Student: How does an antibody grip a surface where acidic side chains sit among lysines, so that a charge attracted to one residue may be repelled by the next? The target is survivin from Decapoda: MTDKNIFEMSAYEKRLKSFKKWPFSSDTGMSKEKMAAAGFYFTGSKKEPDLAKCFVCLKELDGWEEDDDPWDEHKKHAPYCQFIQLNKSEDTMTFQDMYDLEMHRQCNMITKILKKKLEEFKKQAEATREVLQSLV

The starting antibody Fv is: VH: EVQLLESGGGLVQPGGSLRLSCAASGFDIENRDMNWVRQAPGKGLEWVSSIDDSLYETYYADSLKGRFTISRDNSKNTLYLQMNSLRAEDTAVYYCAREGLKDVLIWGQGTLVTVSS VL: QSVLTQPPSASGTPGQRVTISCTGTSSNIGDDSDVSWYQQLPGTAPKLLIYGNNYRPSGVPNRFSGSKSGTSASLAISGLRSEDFADYYCGTKDYSLGRWVFGGGTRLEIK

A model of the two together, with the target as the first chain:
């Protein structure tokens, strides 16, 4: 999923449309509408056909069952999620709510990027130390 | 299919260090909560450490903080456990485990760490 | 000491039903955490037997069943067979502490 796609996923309608090959029917508790309302968008593939990711906290979940409630599972597995903590339907969100949520989303994305770069830096530093030790 | 293959175990003296590896296939570890669980000979299961998939927060059993470090290399799809200042009571089979919905763990085959002089 | 309490052993004869209990606290099993059960044959890694309190993964016989009530969970094994000789562990995640907790294990003997 590109960074451009995750910005698009802040809109309910875009998250809903992402569920092109969702394995659960609309008459179950796991409808694509309920998934999108719980903040998820589809990131699945043939190998992982029910993989979905929250646009705010970036939590990715699979292993859904037909009797699950997407909101309850999201809250259980990612209670720190700012979308869950706001606990409002998107149609009742104020501009302040939307702004705060977008700030949290960007902070989460930046934090994840920085942690990935830190791990790459540590890996390069270890490789450099090994090379310097071999020259002795 | 999902597979987890641990390696890096062996015999080490007290105070020594060891790094365990867990090669994952069938899924991307960067997008999953990952765990280490250990089992001392003849004993039960003990959770050791986890790293979450959202912001890569790390968690450790209280008795092990400061000595063990969980990490991952996403380009190799591999989870690590760096174990320092090892003690005899750290002797165990160490399992890599993927977390899933419904509070489930999918286990690897384990790697034996023996700490003795 | 294990955080979840299991009986250290259980036994039965072929064809009988046995239950194995797993008792936690209000902060884990009692706090909407799902319970999973693992079977460990001698010399092998634990294998998933029950997840989500009562779901069976593909390949697990329907004679294995799970349930949860209050701060306790149970694994029931009906139609016992000699191949059911194993250690059985319950596990759950304590979401308040962000850690996994396990029972001490139950050694099931088949007479």
């Amino acid at each position: 999923m590109t960074d451009k796609n995750i910005f698009e996923m802040s809109a309910y309608e875009k998250r809903l449309k992402s569920f092109k090959k969702w394995p659960f029917s609309s008459d179950t508790g796991m409808s694509k509408e309920k998934m999108a309302a719980a903040g998820f968008y589809f990131t699945g593939s043939k190998k992982e056909p029910d993989l979905a990711k929250c646009f705010v906290c970036l939590k990715e979940l699979d292993g859904w069952e037909e009797d699950d409630d997407p909101w309850d599972e999201h809250k259980k597995h990612a209670p720190y999620c700012q979308f869950i903590q706001l606990n409002k339907s998107e149609d009742t969100m104020t501009f302040q709510d939307m702004y705060d949520l977008e700030m949290h989303r960007q902070c989460n994305m930046i934090t994840k990027i920085l942690k990935k770069k830190l791990e790459e830096f540590k890996k390069q530093a270890e490789a450099t130390r090994e090379v310097l030790q071999s020259l002795v | 299919e999902v597979q987890l293959l641990e390696s890096g175990g062996g015999l080490v003296q007290p105070g020594g260090s060891l790094r365990l590896s867990c090669a994952a296939s069938g899924f991307d570890i960067e997008n999953r909560d990952m765990n280490w669980v250990r089992q001392a000979p003849g004993k039960g299961l003990e959770w050791v450490s986890s790293i979450d998939d959202s912001l890569y927060e790390t968690y450790y059993a209280d008795s092990l903080k400061g000595r063990f470090t969980i990490s991952r290399d996403n380009s190799k799809n591999t989870l690590y456990l760096q174990m320092n200042s090892l003690r005899a009571e750290d002797t165990a089979v160490y399992y890599c485990a993927r977390e899933g919905l419904k509070d489930v763990l999918i286990w690897g085959q384990g790697t034996l760490v023996t700490v003795s002089s | 000491q294990s955080v979840l309490t299991q009986p250290p052993s259980a036994s039965g004869t072929p064809g009988q039903r046995v239950t194995i209990s797993c008792t936690g606290t209000s902060s884990n099993i009692g706090d909407d955490s799902d319970v999973s059960w693992y079977q460990q044959l001698p010399g092998t890694a634990p294998k998933l037997l029950i997840y989500g309190n009562n779901y069976r993964p593909s390949g697990v016989p329907n004679r294995f069943s799970g349930s949860k009530s209050g701060t306790s969970a149970s694994l029931a094994i009906s139609g016992l067979r000699s191949e059911d000789f194993a250690d059985y562990y319950c596990g759950t995640k304590d979401y308040s502490l962000g850690r996994w907790v396990f029972g001490g294990g139950t050694r099931l003997e088949i007479k």

Tutor: It needs to match that chemistry locally. Every structure and binding change here is a computational prediction rather than an observation. Numbering runs sequentially along each chain; antibody residues are marked heavy or light, and the rest belong to the target.

Student: What does heavy R32→Y do in CDR-H1?

Tutor: Predicted binding is improved, and this variant becomes the parent. Arginine forms salt bridges with target loop residues E48 and D62. Tyrosine hydrogen-bonds to both and also packs against them, which may be worth more than the charge pairing. Elsewhere, the heavy D28 backbone gains a hydrogen bond to E48, while light Y95 loses its packing against H77.

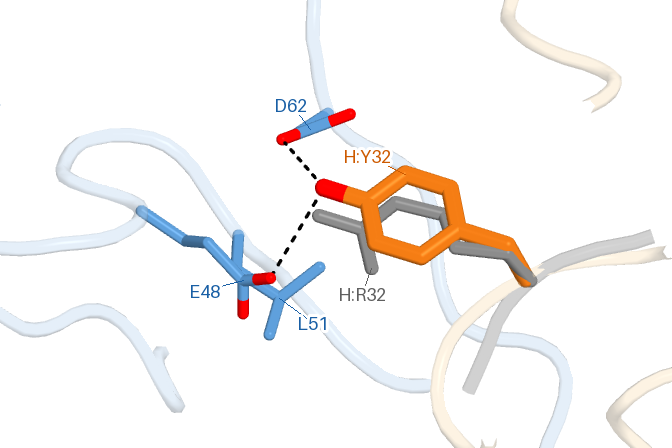
Heavy R32→Y near target E48, L51 and D62, with the old side chain gray, the new one orange and target residues blue. Here and below, any dashes link polar atoms that lie close in one sampled model; some don't hold up in repeat predictions, and the text doesn't count them.

Student: And next door, heavy N31→S?

Tutor: It is superior by the score and is carried forward. Both side chains rest against target L51 and E60, but asparagine hydrogen-bonds to E48, whereas serine bonds to E60. The short hydroxyl may fit better beside that strand. Heavy E30 also gains a salt bridge to K116.

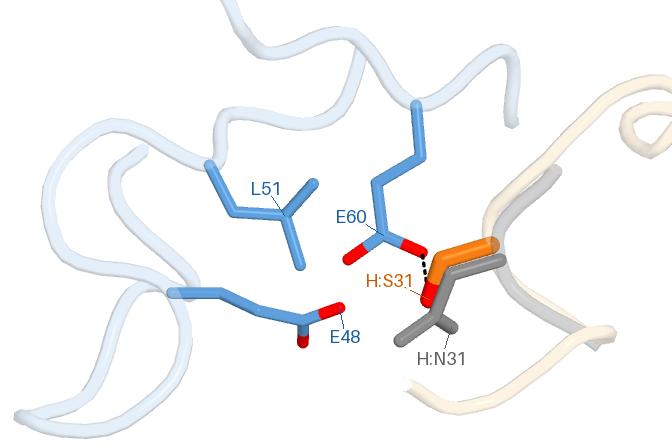
Heavy N31→S with target E48, L51 and E60.

Student: How about light Y55→R in CDR-L2?

Tutor: Predicted binding is essentially unchanged, so tyrosine stays. It lies against target E65 and hydrogen-bonds to D67. Arginine keeps the packing and forms salt bridges with both, but the cost of shedding water from those charges may cancel the benefit.

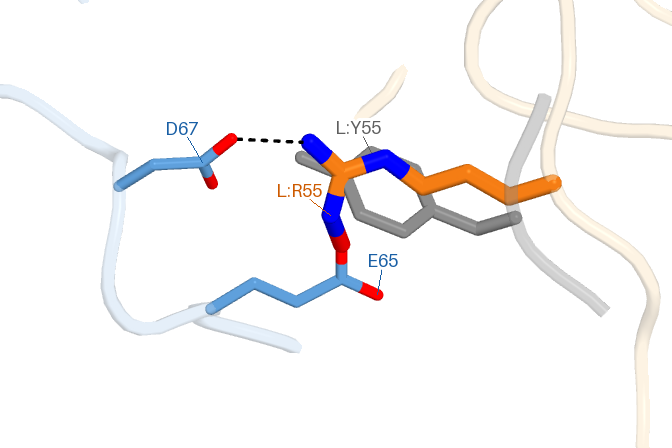
Light Y55→R with target E65 and D67.

Student: What comes of heavy D28→N in CDR-H1?

Tutor: It is about level with the parent, which is retained. Aspartate pairs with target K47 but sits near the like-charged E48. Asparagine only grazes E48, so losing an attraction and a repulsion together may even out.

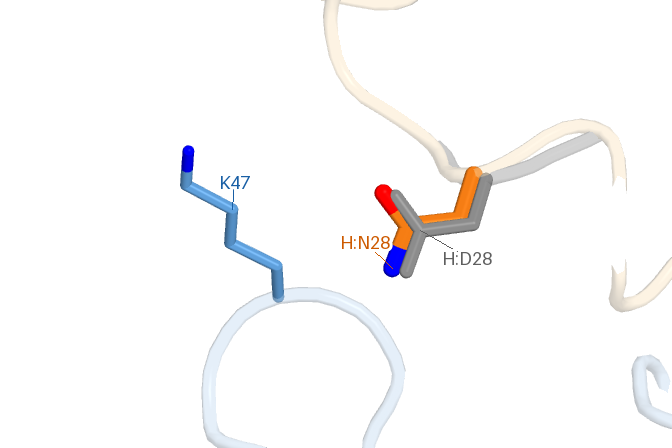
Heavy D28→N with target K47.

Student: And heavy S54→A in CDR-H2?

Tutor: Expected binding is much the same, and serine remains. Alanine preserves the packing against target K59 and the backbone hydrogen bond to K112. It gives up the hydroxyl's bond to Y80, which therefore seems to contribute little.

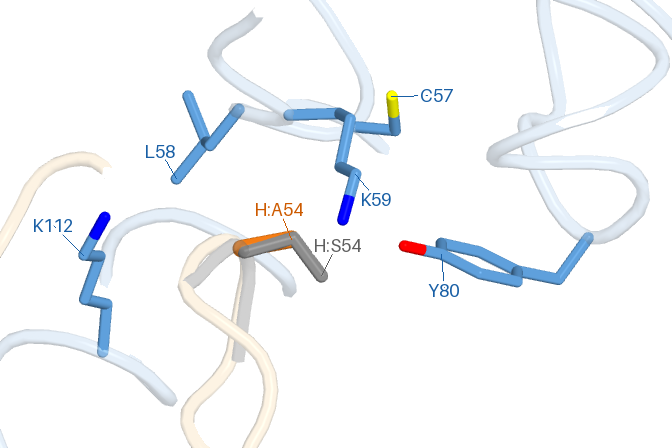
Heavy S54→A with target C57, L58, K59, Y80 and K112.

Student: What about its neighbor, heavy D53→Y?

Tutor: That is expected to be a far weaker binder and is dropped. Aspartate, although close to the acidic E60, forms a salt bridge with target K59, hydrogen-bonds to the E60 backbone, and uses its own backbone to bond to K112. The tyrosine variant cannot be placed reliably, so its contacts are unknown. Lost charge and added bulk are plausible causes.

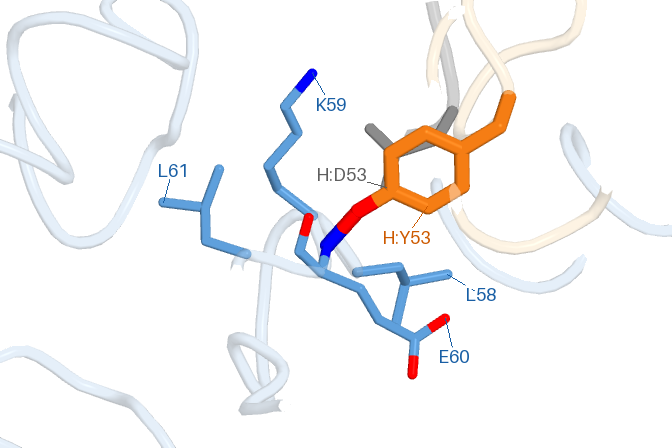
Heavy D53→Y with target L58, K59, E60 and L61.

Student: How does heavy G26→E fare in CDR-H1?

Tutor: Predicted binding is unchanged, and the parent stands. Glycine and glutamate alike merely brush target K47. A nearby lysine does not guarantee a salt bridge.

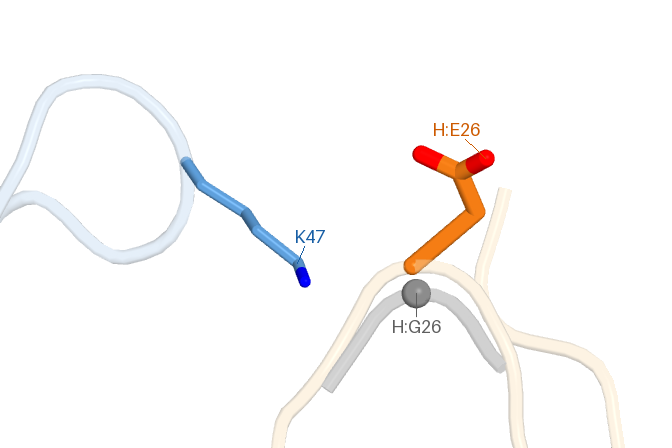
Heavy G26→E with target K47.

Student: And light D34→E in CDR-L1?

Tutor: The two are comparable by the score, so aspartate is kept. Either acid forms a salt bridge with K76 on a target helix. The longer glutamate also comes near the negative E73, with no evident net cost.

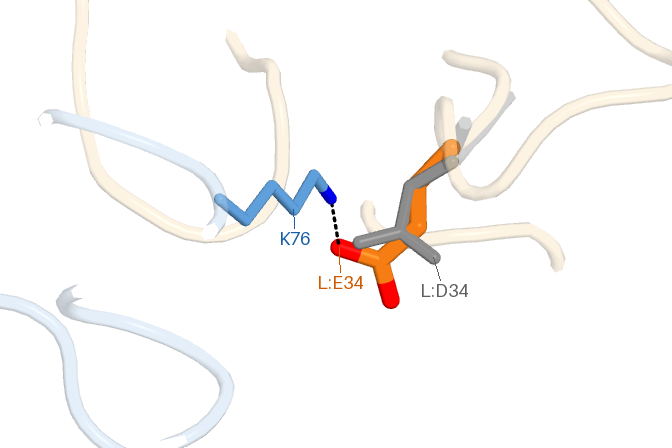
Light D34→E with target K76.

Student: What happens with light Y95→H in CDR-L3?

Tutor: This variant is expected to be a stronger binder and becomes the parent. Tyrosine packs against target K76 and H77; histidine keeps both and adds P79, suggesting that the smaller ring fits better. Heavy K102 also gains a backbone hydrogen bond to H77. However, heavy D103 loses its salt bridge to K76 and light D34 comes near the like-charged E73, so no single contact clearly explains the gain.

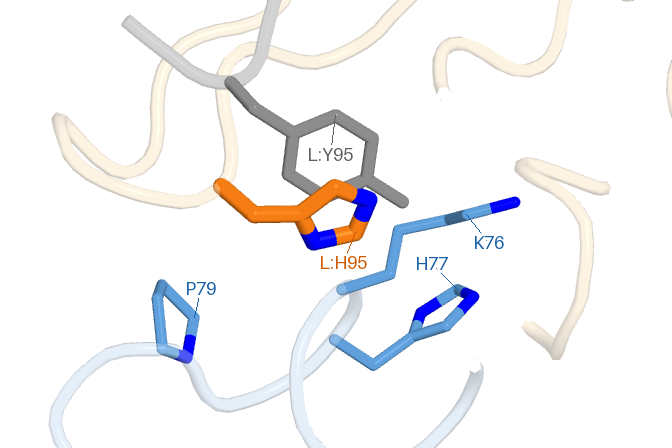
Light Y95→H with target K76, H77 and P79.

Student: What about heavy L101→M in CDR-H3?

Tutor: Modelled binding hardly moves, and leucine stays. It nestles against target L61, D62, G63, W64, E73 and H77, and methionine retains all but D62 and G63. Meanwhile, light H95 gains a hydrogen bond to H77 and light D32 loses its backbone bond to K76. The patch appears to accept either hydrophobic side chain.

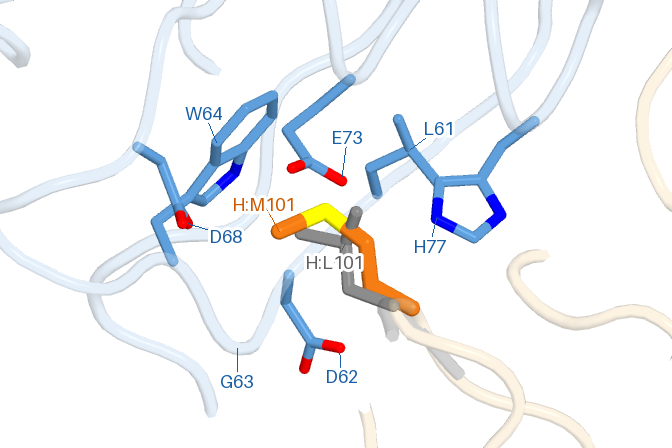
Heavy L101→M with target L61, D62, G63, W64, E73 and H77.

Student: And heavy D53→E?

Tutor: Predicted binding is reduced, so the replacement is discarded. Glutamate keeps the hydrogen bonds involving E60 and K112 and packs against K59 and E60, but the K59 salt bridge disappears. Heavy S54 shifts its packing from K59 to L58, heavy S31 stops packing against E60, and light D32 loses its backbone bond to K76. Since the charge is the same, the extra length is the likely problem.

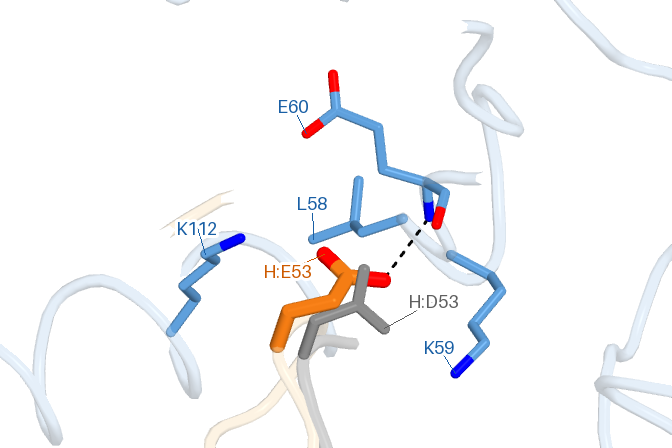
Heavy D53→E with target L58, K59, E60 and K112.

Student: What does light S96→H do in CDR-L3?

Tutor: It roughly ties with the parent by the score and is not adopted. Serine scarcely reaches target P79, while histidine rests against it. Loss of the light D32 backbone bond to K76 may offset that contact.

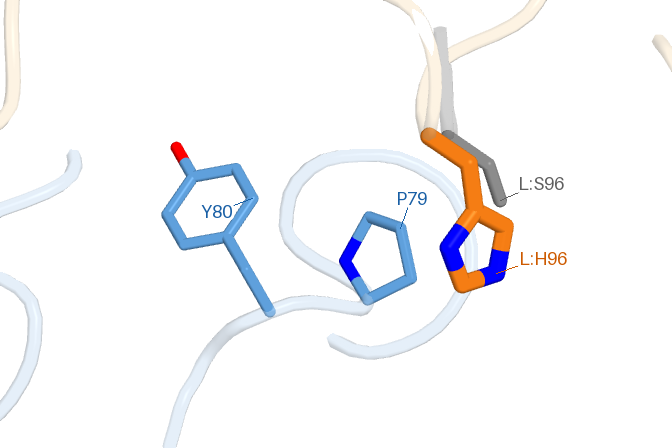
Light S96→H with target P79 and Y80.

Student: How about heavy S54→M?

Tutor: It is far inferior by the score, and serine is retained. Methionine lies against target C57 and L58, giving up serine's K59 packing and backbone bond to K112. Heavy D53 also loses its hydrogen bonds to the E60 backbone and K112, though it escapes the nearby E60 charge. Because alanine is tolerated, bulk displacing the loop is a likelier cause than the missing hydroxyl.

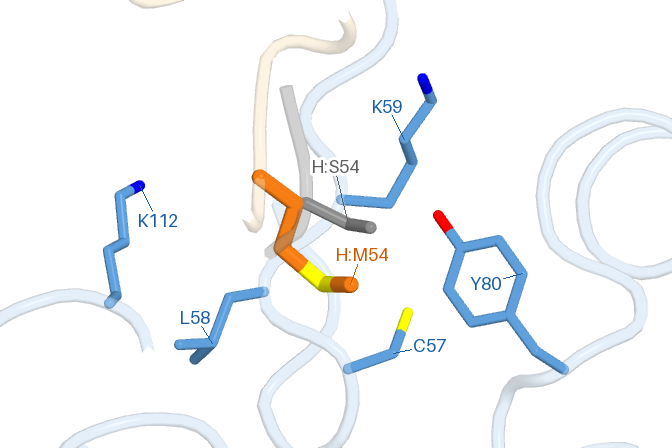
Heavy S54→M with target C57, L58, K59, Y80 and K112.

Student: And heavy F27→R in CDR-H1?

Tutor: Predicted binding is about the same, leaving the parent in place. Phenylalanine only skims target K47 and E48. Arginine packs against E48 and forms a salt bridge with D62, but heavy Y32 loses its own E48 packing, so the two may compete for partners.

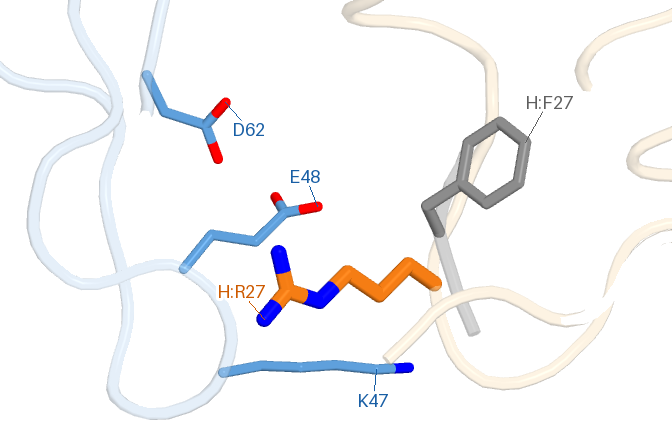
Heavy F27→R with target K47, E48 and D62.

Student: Which design comes out best overall?

Tutor: The one with heavy R32→Y/N31→S and light Y95→H. It is far superior to the start by the score, and its interface is predicted with confidence. Its sequence is: VH: EVQLLESGGGLVQPGGSLRLSCAASGFDIESYDMNWVRQAPGKGLEWVSSIDDSLYETYYADSLKGRFTISRDNSKNTLYLQMNSLRAEDTAVYYCAREGLKDVLIWGQGTLVTVSS VL: QSVLTQPPSASGTPGQRVTISCTGTSSNIGDDSDVSWYQQLPGTAPKLLIYGNNYRPSGVPNRFSGSKSGTSASLAISGLRSEDFADYYCGTKDHSLGRWVFGGGTRLEIK

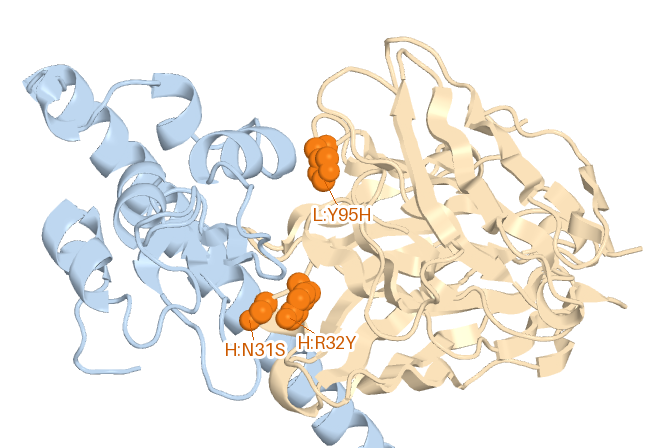
The final complex, with the target pale blue, the binder pale orange and side chains that differ from the start as orange spheres.

Student: So what does this target want from a binder?

Tutor: The predictions favor neutral polar side chains that also pack: tyrosine at heavy 32 against E48 and D62, serine at heavy 31 against E60, and histidine at light 95 against K76, H77 and P79. Beside K59, they favor a short acid at heavy 53 and a small residue at heavy 54. Leucine or methionine at heavy 101 covers the patch around L61 and W64, and either acid at light 34 meets K76.

In the model, heavy E30, D33, E57 and D73 also pair with target lysines, and heavy Y56 lies along K112, K115 and K116, though no variant tests these positions. The predictions argue against longer or bulkier side chains at heavy 53 and 54, and show no clear gain from extra salt bridges at light 55 or heavy 27.